# Fitting a minibinder to a methionine-rich patch on a YtkA-like domain

Let's begin with a methionine. It sat in a loop of our target, a YtkA-like domain-containing protein from Hydrogenothermaceae, with two helices of a 64-residue minibinder gathered around it. Every structure and binding effect here was computed, not measured.

The target sequence: MKKLYFLMVFIAGFLAFSCTSKEGFKKELSEGDIKVVITSDQPPHVGINKWKLKIYQNGQTVTDAVVKINGYMPPMPGMPEMSFDYPVKKAGDYYQSDVNLSMGGTWQITITVEKGGKTHKLKFGFNL

The starting binder: PPQMRLSERQLRAVANYLARELRAHPRSEDIRASIRFFYEQYREQMIEKGLDDVLRIFERLLRQ

Predicted structure:
């Protein structure tokens, strides 16, 4: 029973990149001792995407980092590459951003976390 | 902060790309959503840059 839940959660996250039981969205990224957990009430979509980012370092909540979000659309036939920087605001123990996904296509997201003189880049992608 | 700025070449390329996509997939709601949202986000930049041809492309696409 418990192993079945683990497998189903893993498969659902792999296939749809959507929430496990709702229309929401959760993405976990790690680089070095930094972990970023992104949540939203909707999967990535064309439009304004409201993302919450919780950041951890060695299991402890991070609220003193500089956080940046970049969205990148690689070039396609007849269309050049495009790159977008999204403002990120601190909101208590998390960060938030209105990520403007301006059109359908391939998106590559880079989260940059600057803390303690170190820079961490965490990446993921999706097609809209 | 203001919406990321696109070049005249990028704006023209997106307009032509979305026109081709809609022609190939005339019933696609995803393509129509891209047309509407991109135009809403970038119409002021198109006006500022005097891109009348690009504006006419989007106006035509939005009527379809």
């Amino acid at each position: 029973m418990k192993k079945l839940y683990f497998l189903m959660v893993f498969i659902a996250g792999f296939l749809a990149f959507s929430c496990t039981s709702k229309e929401g969205f959760k993405k976990e990224l790690s680089e070095g001792d930094i972990k970023v957990v992104i949540t939203s009430d909707q999967p990535p979509h064309v439009g304004i995407n409201k993302w919450k980012l919780k950041i951890y370092q060695n299991g402890q909540t991070v609220t003193d980092a500089v956080v940046k979000i970049n969205g990148y659309m690689p070039p396609m036939p007849g269309m050049p590459e495009m790159s977008f920087d999204y403002p990120v605001k601190k909101a208590g123990d998390y960060y938030q951003s209105d990520v403007n996904l301006s059109m359908g296509g391939t998106w590559q997201i880079t989260i940059t976390v600057e803390k303690g003189g170190k820079t961490h880049k965490l990446k993921f992608g999706f097609n809209l | 902060p203001p919406q990321m700025r696109l070049s005249e070449r990028q704006l023209r390329a997106v307009a032509n790309y979305l026109a081709r996509e809609l022609r190939a997939h005339p019933r696609s709601e995803d393509i129509r959503a891209s047309i509407r949202f991109f135009y809403e986000q970038y119409r002021e930049q198109m006006i500022e840059k005097g891109l009348d041809d690009v504006l006419r492309i989007f106006e035509r696409l939005l009527r379809q």

That methionine was the target's Met103, touched by Val14 and Tyr17 from the binder's first helix and by Ser34 and Phe38 from its second. The first helix also lay along the target loop running from Met76 to Glu81, while the binder's N-terminal loop reached Met82 and Phe84 on the adjoining target strand.

## 1. Gln10→Tyr

The first design carried Gln10→Tyr, and the predicted verdict was strongly destabilizing for binding. In the binder's first helix, Gln10 had rested against the target's Pro80 and hydrogen-bonded to the backbone of Glu81. With tyrosine, no reliable binding pose emerged, perhaps because a rigid ring could not reproduce that bond. The starting design stayed.

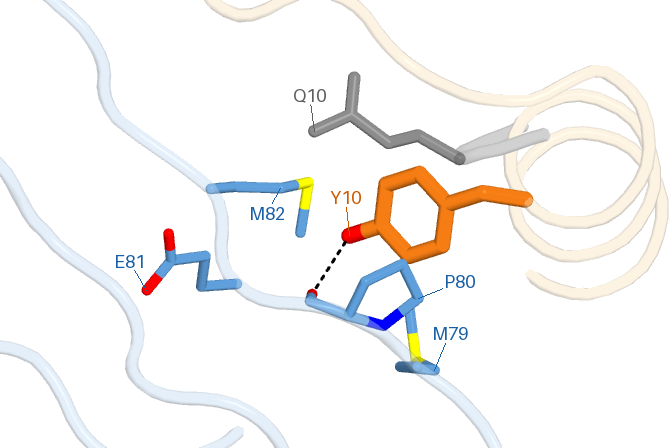
Gln10→Tyr, with the old side chain gray, the new one orange, and target residues Met79, Pro80, Glu81 and Met82 blue. These views use one predicted model apiece and draw its polar contacts as dashes; the text follows the consensus of the predictions, so the two can differ.

## 2. Gln3→Gly/Asp30→Val/Gln41→Thr

All told, the Gln3→Gly/Asp30→Val/Gln41→Thr design was predicted to bind far more strongly. In the second helix, Asp30 had made no steady contact, whereas Val30 met the target's Leu128, and the binder's Ala33 now reached the target's Val46. Thr41 only grazed the target's Asn100, to which glutamine had hydrogen-bonded. In the binder's loop, position 3 traded faint contact with Phe84 and Asn100 for faint contact with Asp85.

Replacing a charge with a hydrophobic group beside a leucine plausibly helped, but no single substitution could claim the credit. All three were carried forward.

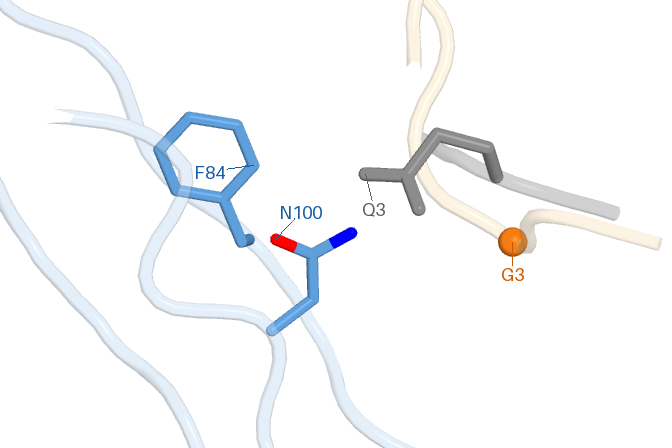
Gln3→Gly, shown with the target's Phe84 and Asn100.

## 3. Gln10→Asn/Ser34→Gly/Thr41→Ser

In predicted binding, Gln10→Asn/Ser34→Gly/Thr41→Ser was severely impaired relative to the best design so far. Gln10 and Ser34 had hydrogen-bonded to the target backbone at Glu81 and Gly104, while Thr41 had only brushed Asn100. Now the binder could not be placed with confidence. Asparagine's shorter reach and glycine's missing hydroxyl might have cost both bonds, though the effects could not be separated. None was kept.

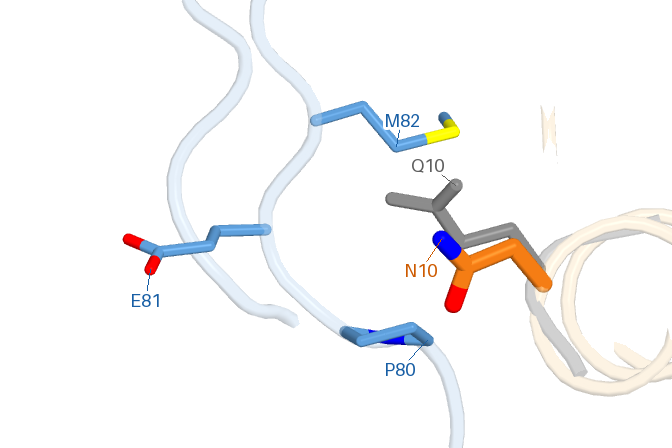
Gln10→Asn, laid onto the earlier design's pose, beside the target's Pro80, Glu81 and Met82.

## 4. Ser34→Tyr

The Ser34→Tyr design was modelled as associating far less readily than the best design so far. Serine had fitted against the target's Met103 while bonding to the Gly104 backbone, and tyrosine left the pose uncertain. It still offered a hydroxyl, but at the end of a large ring, presumably too far out for so close an approach. Serine stayed.

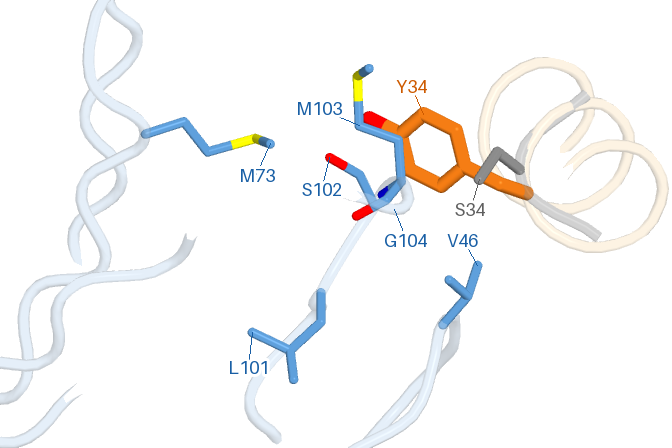
Ser34→Tyr, laid onto the earlier design's pose, near the target's Val46, Ser102, Met103 and Gly104.

## 5. Phe37→Val

Once given Phe37→Val, the binder was expected to bind more strongly. From the second helix, phenylalanine had spread across the target's Val46, Gly47, Ile48, Asn100 and Ser102. Valine kept Val46, Gly47 and Ser102 and let the others go. So a broader footprint was not automatically better: a compact hydrophobic side chain may have let the helix settle more comfortably against these loops. This became the best design so far.

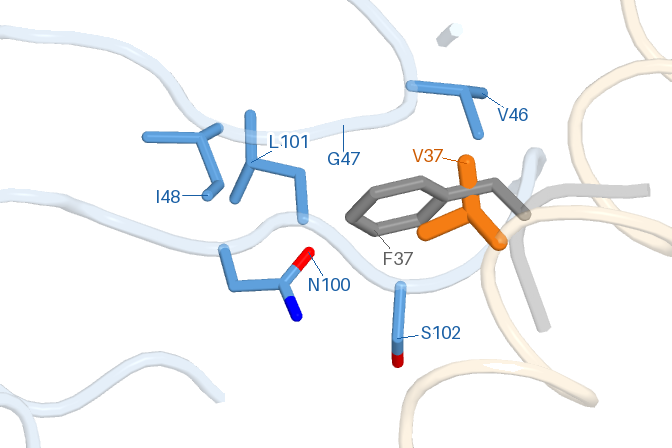
Phe37→Val among the target's Val46, Gly47, Ile48, Asn100 and Ser102.

## 6. Leu6→Arg/Ala33→Arg/Phe38→Tyr

Under Leu6→Arg/Ala33→Arg/Phe38→Tyr, the computed interface became neither clearly stronger nor weaker. In the binder's loop, Arg6 kept leucine's contact with the target's Phe84, lost Met82 and bonded to the Ser83 backbone. Arg33 touched Val46, as alanine had. Tyr38 lay against Ser102 and Met103, without the earlier backbone bond to Ser102.

Elsewhere, the binder's Arg20 gained a bond to the target's Pro77 backbone, while Gln10 lost its bond to Glu81 and Ala13 left Pro80. Gains and losses may have cancelled, and the set was not adopted.

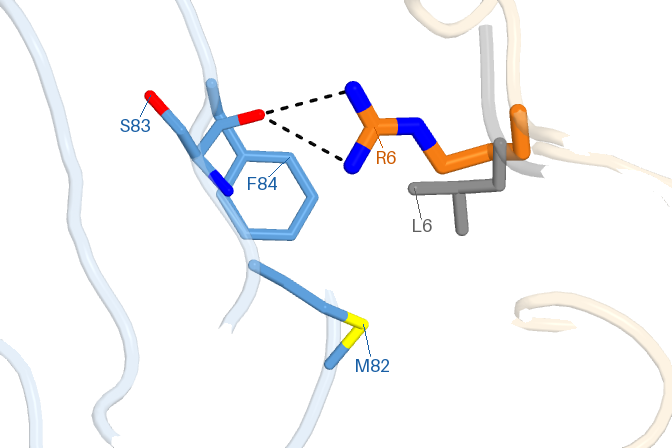
Leu6→Arg beside the target's Met82, Ser83 and Phe84.

## 7. Phe38→Tyr

For Phe38→Tyr alone, the predicted verdict was destabilizing for binding. Phenylalanine had pressed against the target's Met103 while its backbone hydrogen-bonded to that of Ser102. Tyrosine touched both residues, but the bond was again missing. The added hydroxyl possibly nudged the second helix out of position, a cost that the previous design's other substitutions might have offset. Phenylalanine remained.

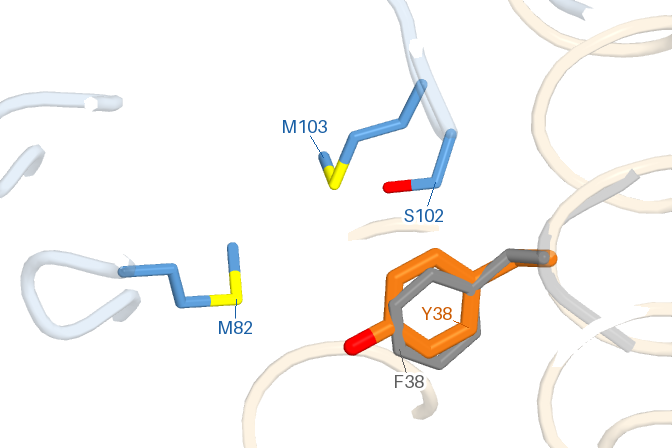
Phe38→Tyr with the target's Met82, Ser102 and Met103.

## 8. Leu18→Tyr

All told, the Leu18→Tyr design was predicted to bind far more weakly. Leucine, in the first helix, had only skimmed the target's Met103. Tyrosine packed against it and bonded to the Gly104 backbone, and the binder's Tyr42 picked up Ser102.

But look at what went missing: the binder's Leu6, Ala33 and Ser34 lost their packing against Met82, Val46 and Met103, respectively. The larger ring seemed to have won its contacts by disturbing the surrounding fit, and it was dropped.

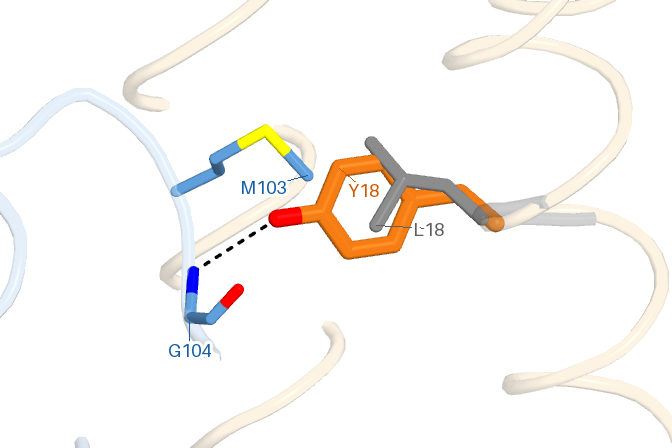
Leu18→Tyr next to the target's Met103 and Gly104.

## 9. Ala13→Phe

As for modelled binding, Ala13→Phe left it greatly impaired. Alanine's methyl group had sat against the target's Pro80, and with phenylalanine no dependable pose was found. The first helix probably ran too close to that loop to house a ring comfortably. Alanine was retained.

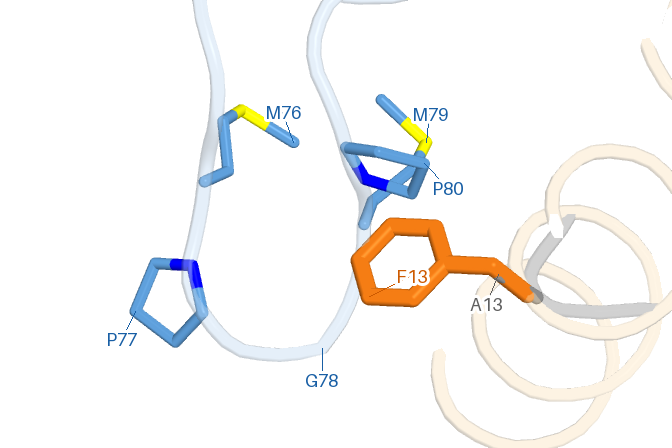
Ala13→Phe, laid onto the earlier design's pose, along the target's Met76 to Pro80.

## 10. Ser34→Ala

The Ser34→Ala design was predicted to associate far less readily than the best design so far. Where serine had engaged the target's Met103 and Gly104, alanine gave no trustworthy arrangement. Bulk could hardly be blamed, since only the hydroxyl had gone. Taken with the tyrosine result, this suggested a need for a short side chain able to bond to the Gly104 backbone. Serine stayed again.

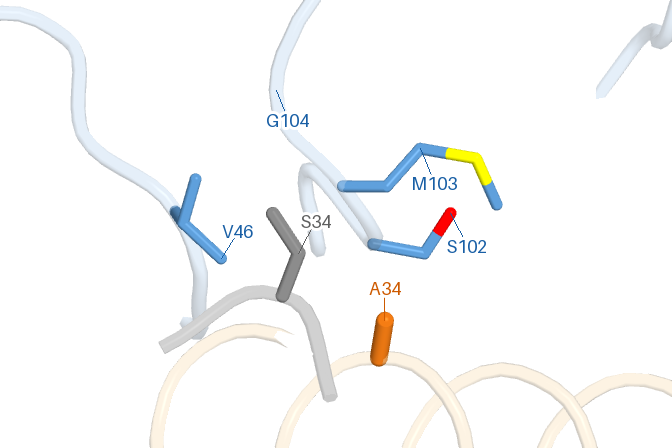
Ser34→Ala with the target's Val46, Ser102, Met103 and Gly104.

## 11. Ile35→Val/Val37→Phe/Ile57→Phe

With Ile35→Val/Val37→Phe/Ile57→Phe, the binder was expected to bind far less strongly. Val37 had touched the target's Val46, Gly47 and Ser102, whereas Ile35 in the second helix and Ile57 in the third had no steady target partners. The new design lacked a convincing pose. Restoring Phe37 undid an earlier gain, and the isoleucine substitutions might have upset the binder's own packing, but the blame could not be apportioned. All were discarded.

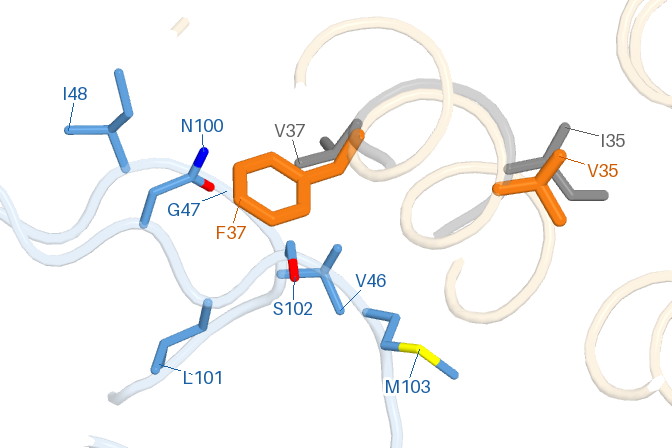
Val37→Phe and Ile35→Val, laid onto the earlier design's pose, near the target's Val46 to Ile48 and Asn100 to Met103.

## 12. Arg20→His

Under Arg20→His, the predicted interface stayed about as strong as before. Arginine, in the first helix, had only brushed the target's Pro77 and Gly78, and histidine made no lasting contact. There was apparently little to lose here, and the best design so far stood.

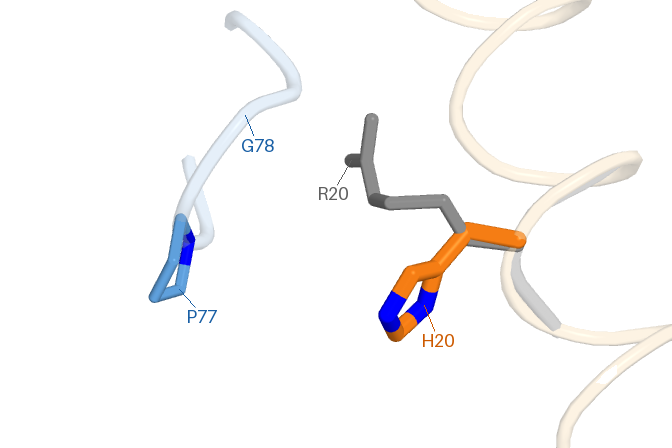
Arg20→His, shown with the target's Pro77 and Gly78.

## 13. Tyr42→Phe

For Tyr42→Phe, the computed verdict was stabilizing for binding. Either ring reached from the second helix to the target's Phe84, and the new contacts appeared elsewhere. The binder's Gly3 formed a backbone-to-backbone hydrogen bond with the target's Asp85, and its Met4 reached Asn100. Removing the hydroxyl may have suited the nonpolar surroundings and let the N-terminal loop lie closer to the target strand. The substitution was carried forward.

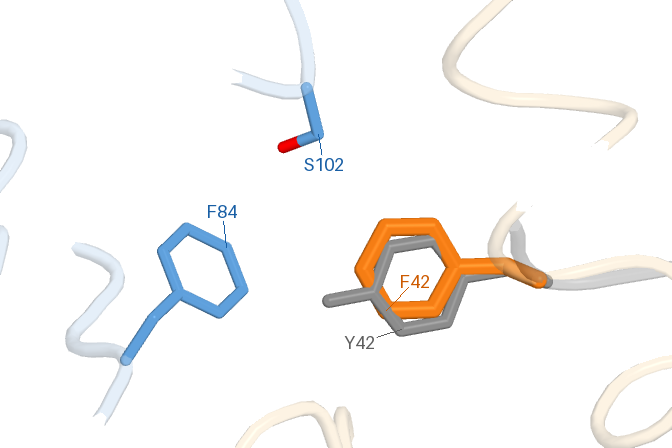
Tyr42→Phe with the target's Phe84 and Ser102.

## 14. Gly3→Tyr/Val37→Phe/Thr41→Gln

All told, the Gly3→Tyr/Val37→Phe/Thr41→Gln design was predicted to bind more weakly. Tyr3 only grazed the target's Asp85, giving up glycine's backbone bond. Phe37 regained its broad footprint, and Gln41 bonded to the target's Asn100, as Thr41 by now also had. Meanwhile, the binder's Gln10 lost its packing against Pro80, and Phe38 lost both its Ser102 bond and its Met103 contact. Together, the larger side chains may have shifted the binder, and none was kept.

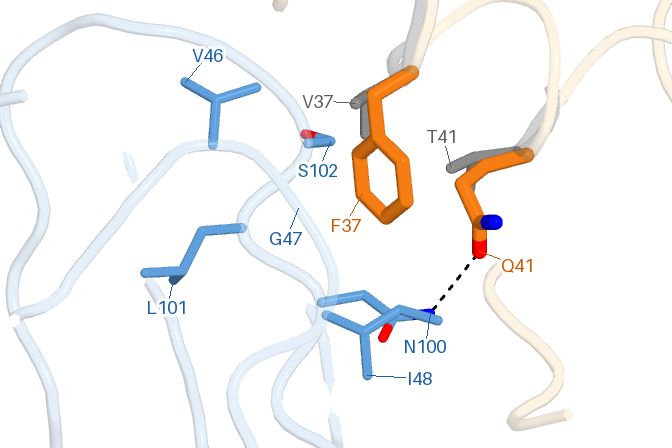
Val37→Phe and Thr41→Gln beside the target's Val46 to Ile48 and Asn100 to Ser102.

## 15. Ala13→Phe

When Ala13→Phe was tried again, now alongside Phe42, predicted binding was impaired. This time a pose held, with the ring against the target's Pro80, where the methyl group had been. The contacts did not explain the loss, though crowding remained plausible. Alanine stayed.

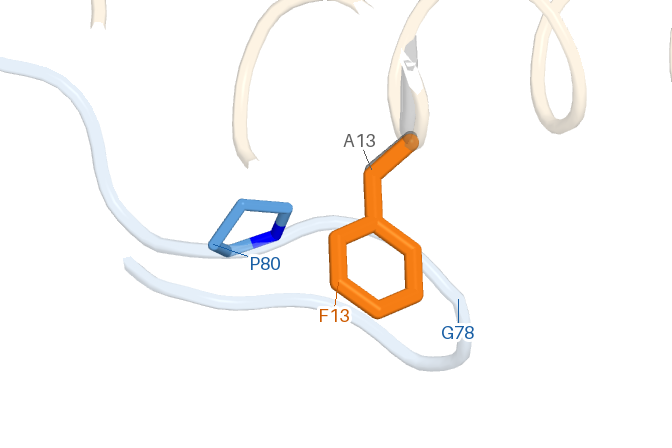
Ala13→Phe beside the target's Gly78 and Pro80.

## 16. Arg20→Tyr

The Arg20→Tyr design was modelled as associating about as readily as the best design so far. Like histidine, tyrosine gave up arginine's glancing contact with the target's Pro77 and Gly78 and found no steady replacement. The position again looked peripheral, and arginine remained.

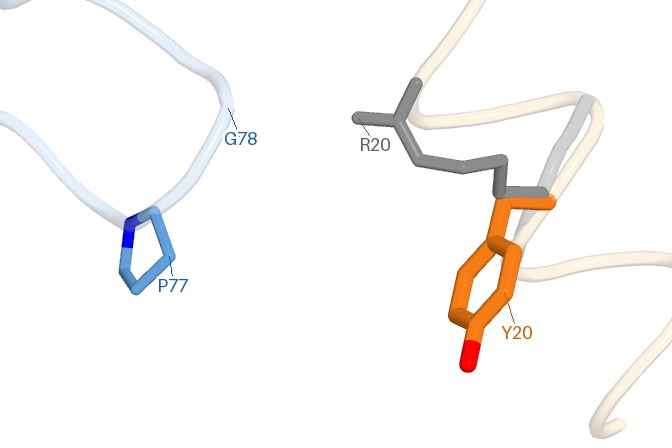
Arg20→Tyr, shown with the target's Pro77 and Gly78.

## What this target wanted

The best design overall was design 13, carrying Gln3→Gly/Asp30→Val/Phe37→Val/Gln41→Thr/Tyr42→Phe. It was predicted to bind far better than the start, through a confidently modelled interface.

Its sequence: PPGMRLSERQLRAVANYLARELRAHPRSEVIRASIRVFYETFREQMIEKGLDDVLRIFERLLRQ

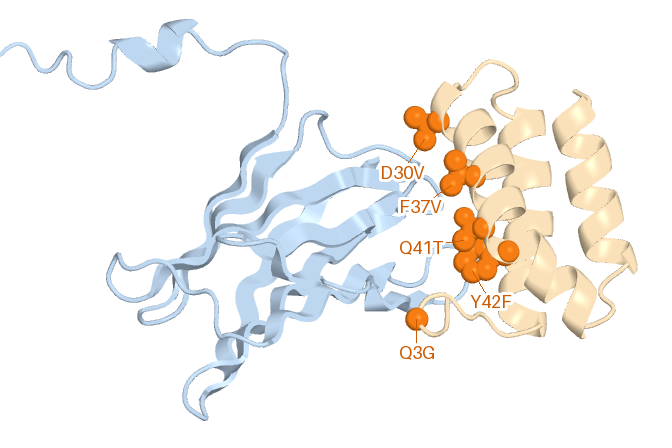
The final complex, with the target pale blue, the binder pale orange, and side chains that differ from the start as orange spheres.

That brings us back to the target's Met103. The predictions favored a binder that covered it and the neighbouring methionines with Val14, Tyr17 and Phe38. They also favored well-placed hydrogen bonds to the target backbone: from a short Ser34 to Gly104, from a long, flexible Gln10 to Glu81, and through the binder's own backbone at Gly3 and Phe38.

Around that centre, the favored design set compact hydrophobic side chains against the target, with Ala13 on Pro80, Val30 on Leu128, and Ala33 and Val37 on Val46. Its nonpolar Met4, Leu6 and Phe42 gathered on the target's Phe84, and its Thr41 bonded to Asn100. Binder position 20 tolerated both replacements tried.

The predictions argued against aromatic rings at binder positions 10, 13, 18, 34 and 37, against tyrosine in place of phenylalanine at 38 and 42, and against giving up the hydroxyl of Ser34.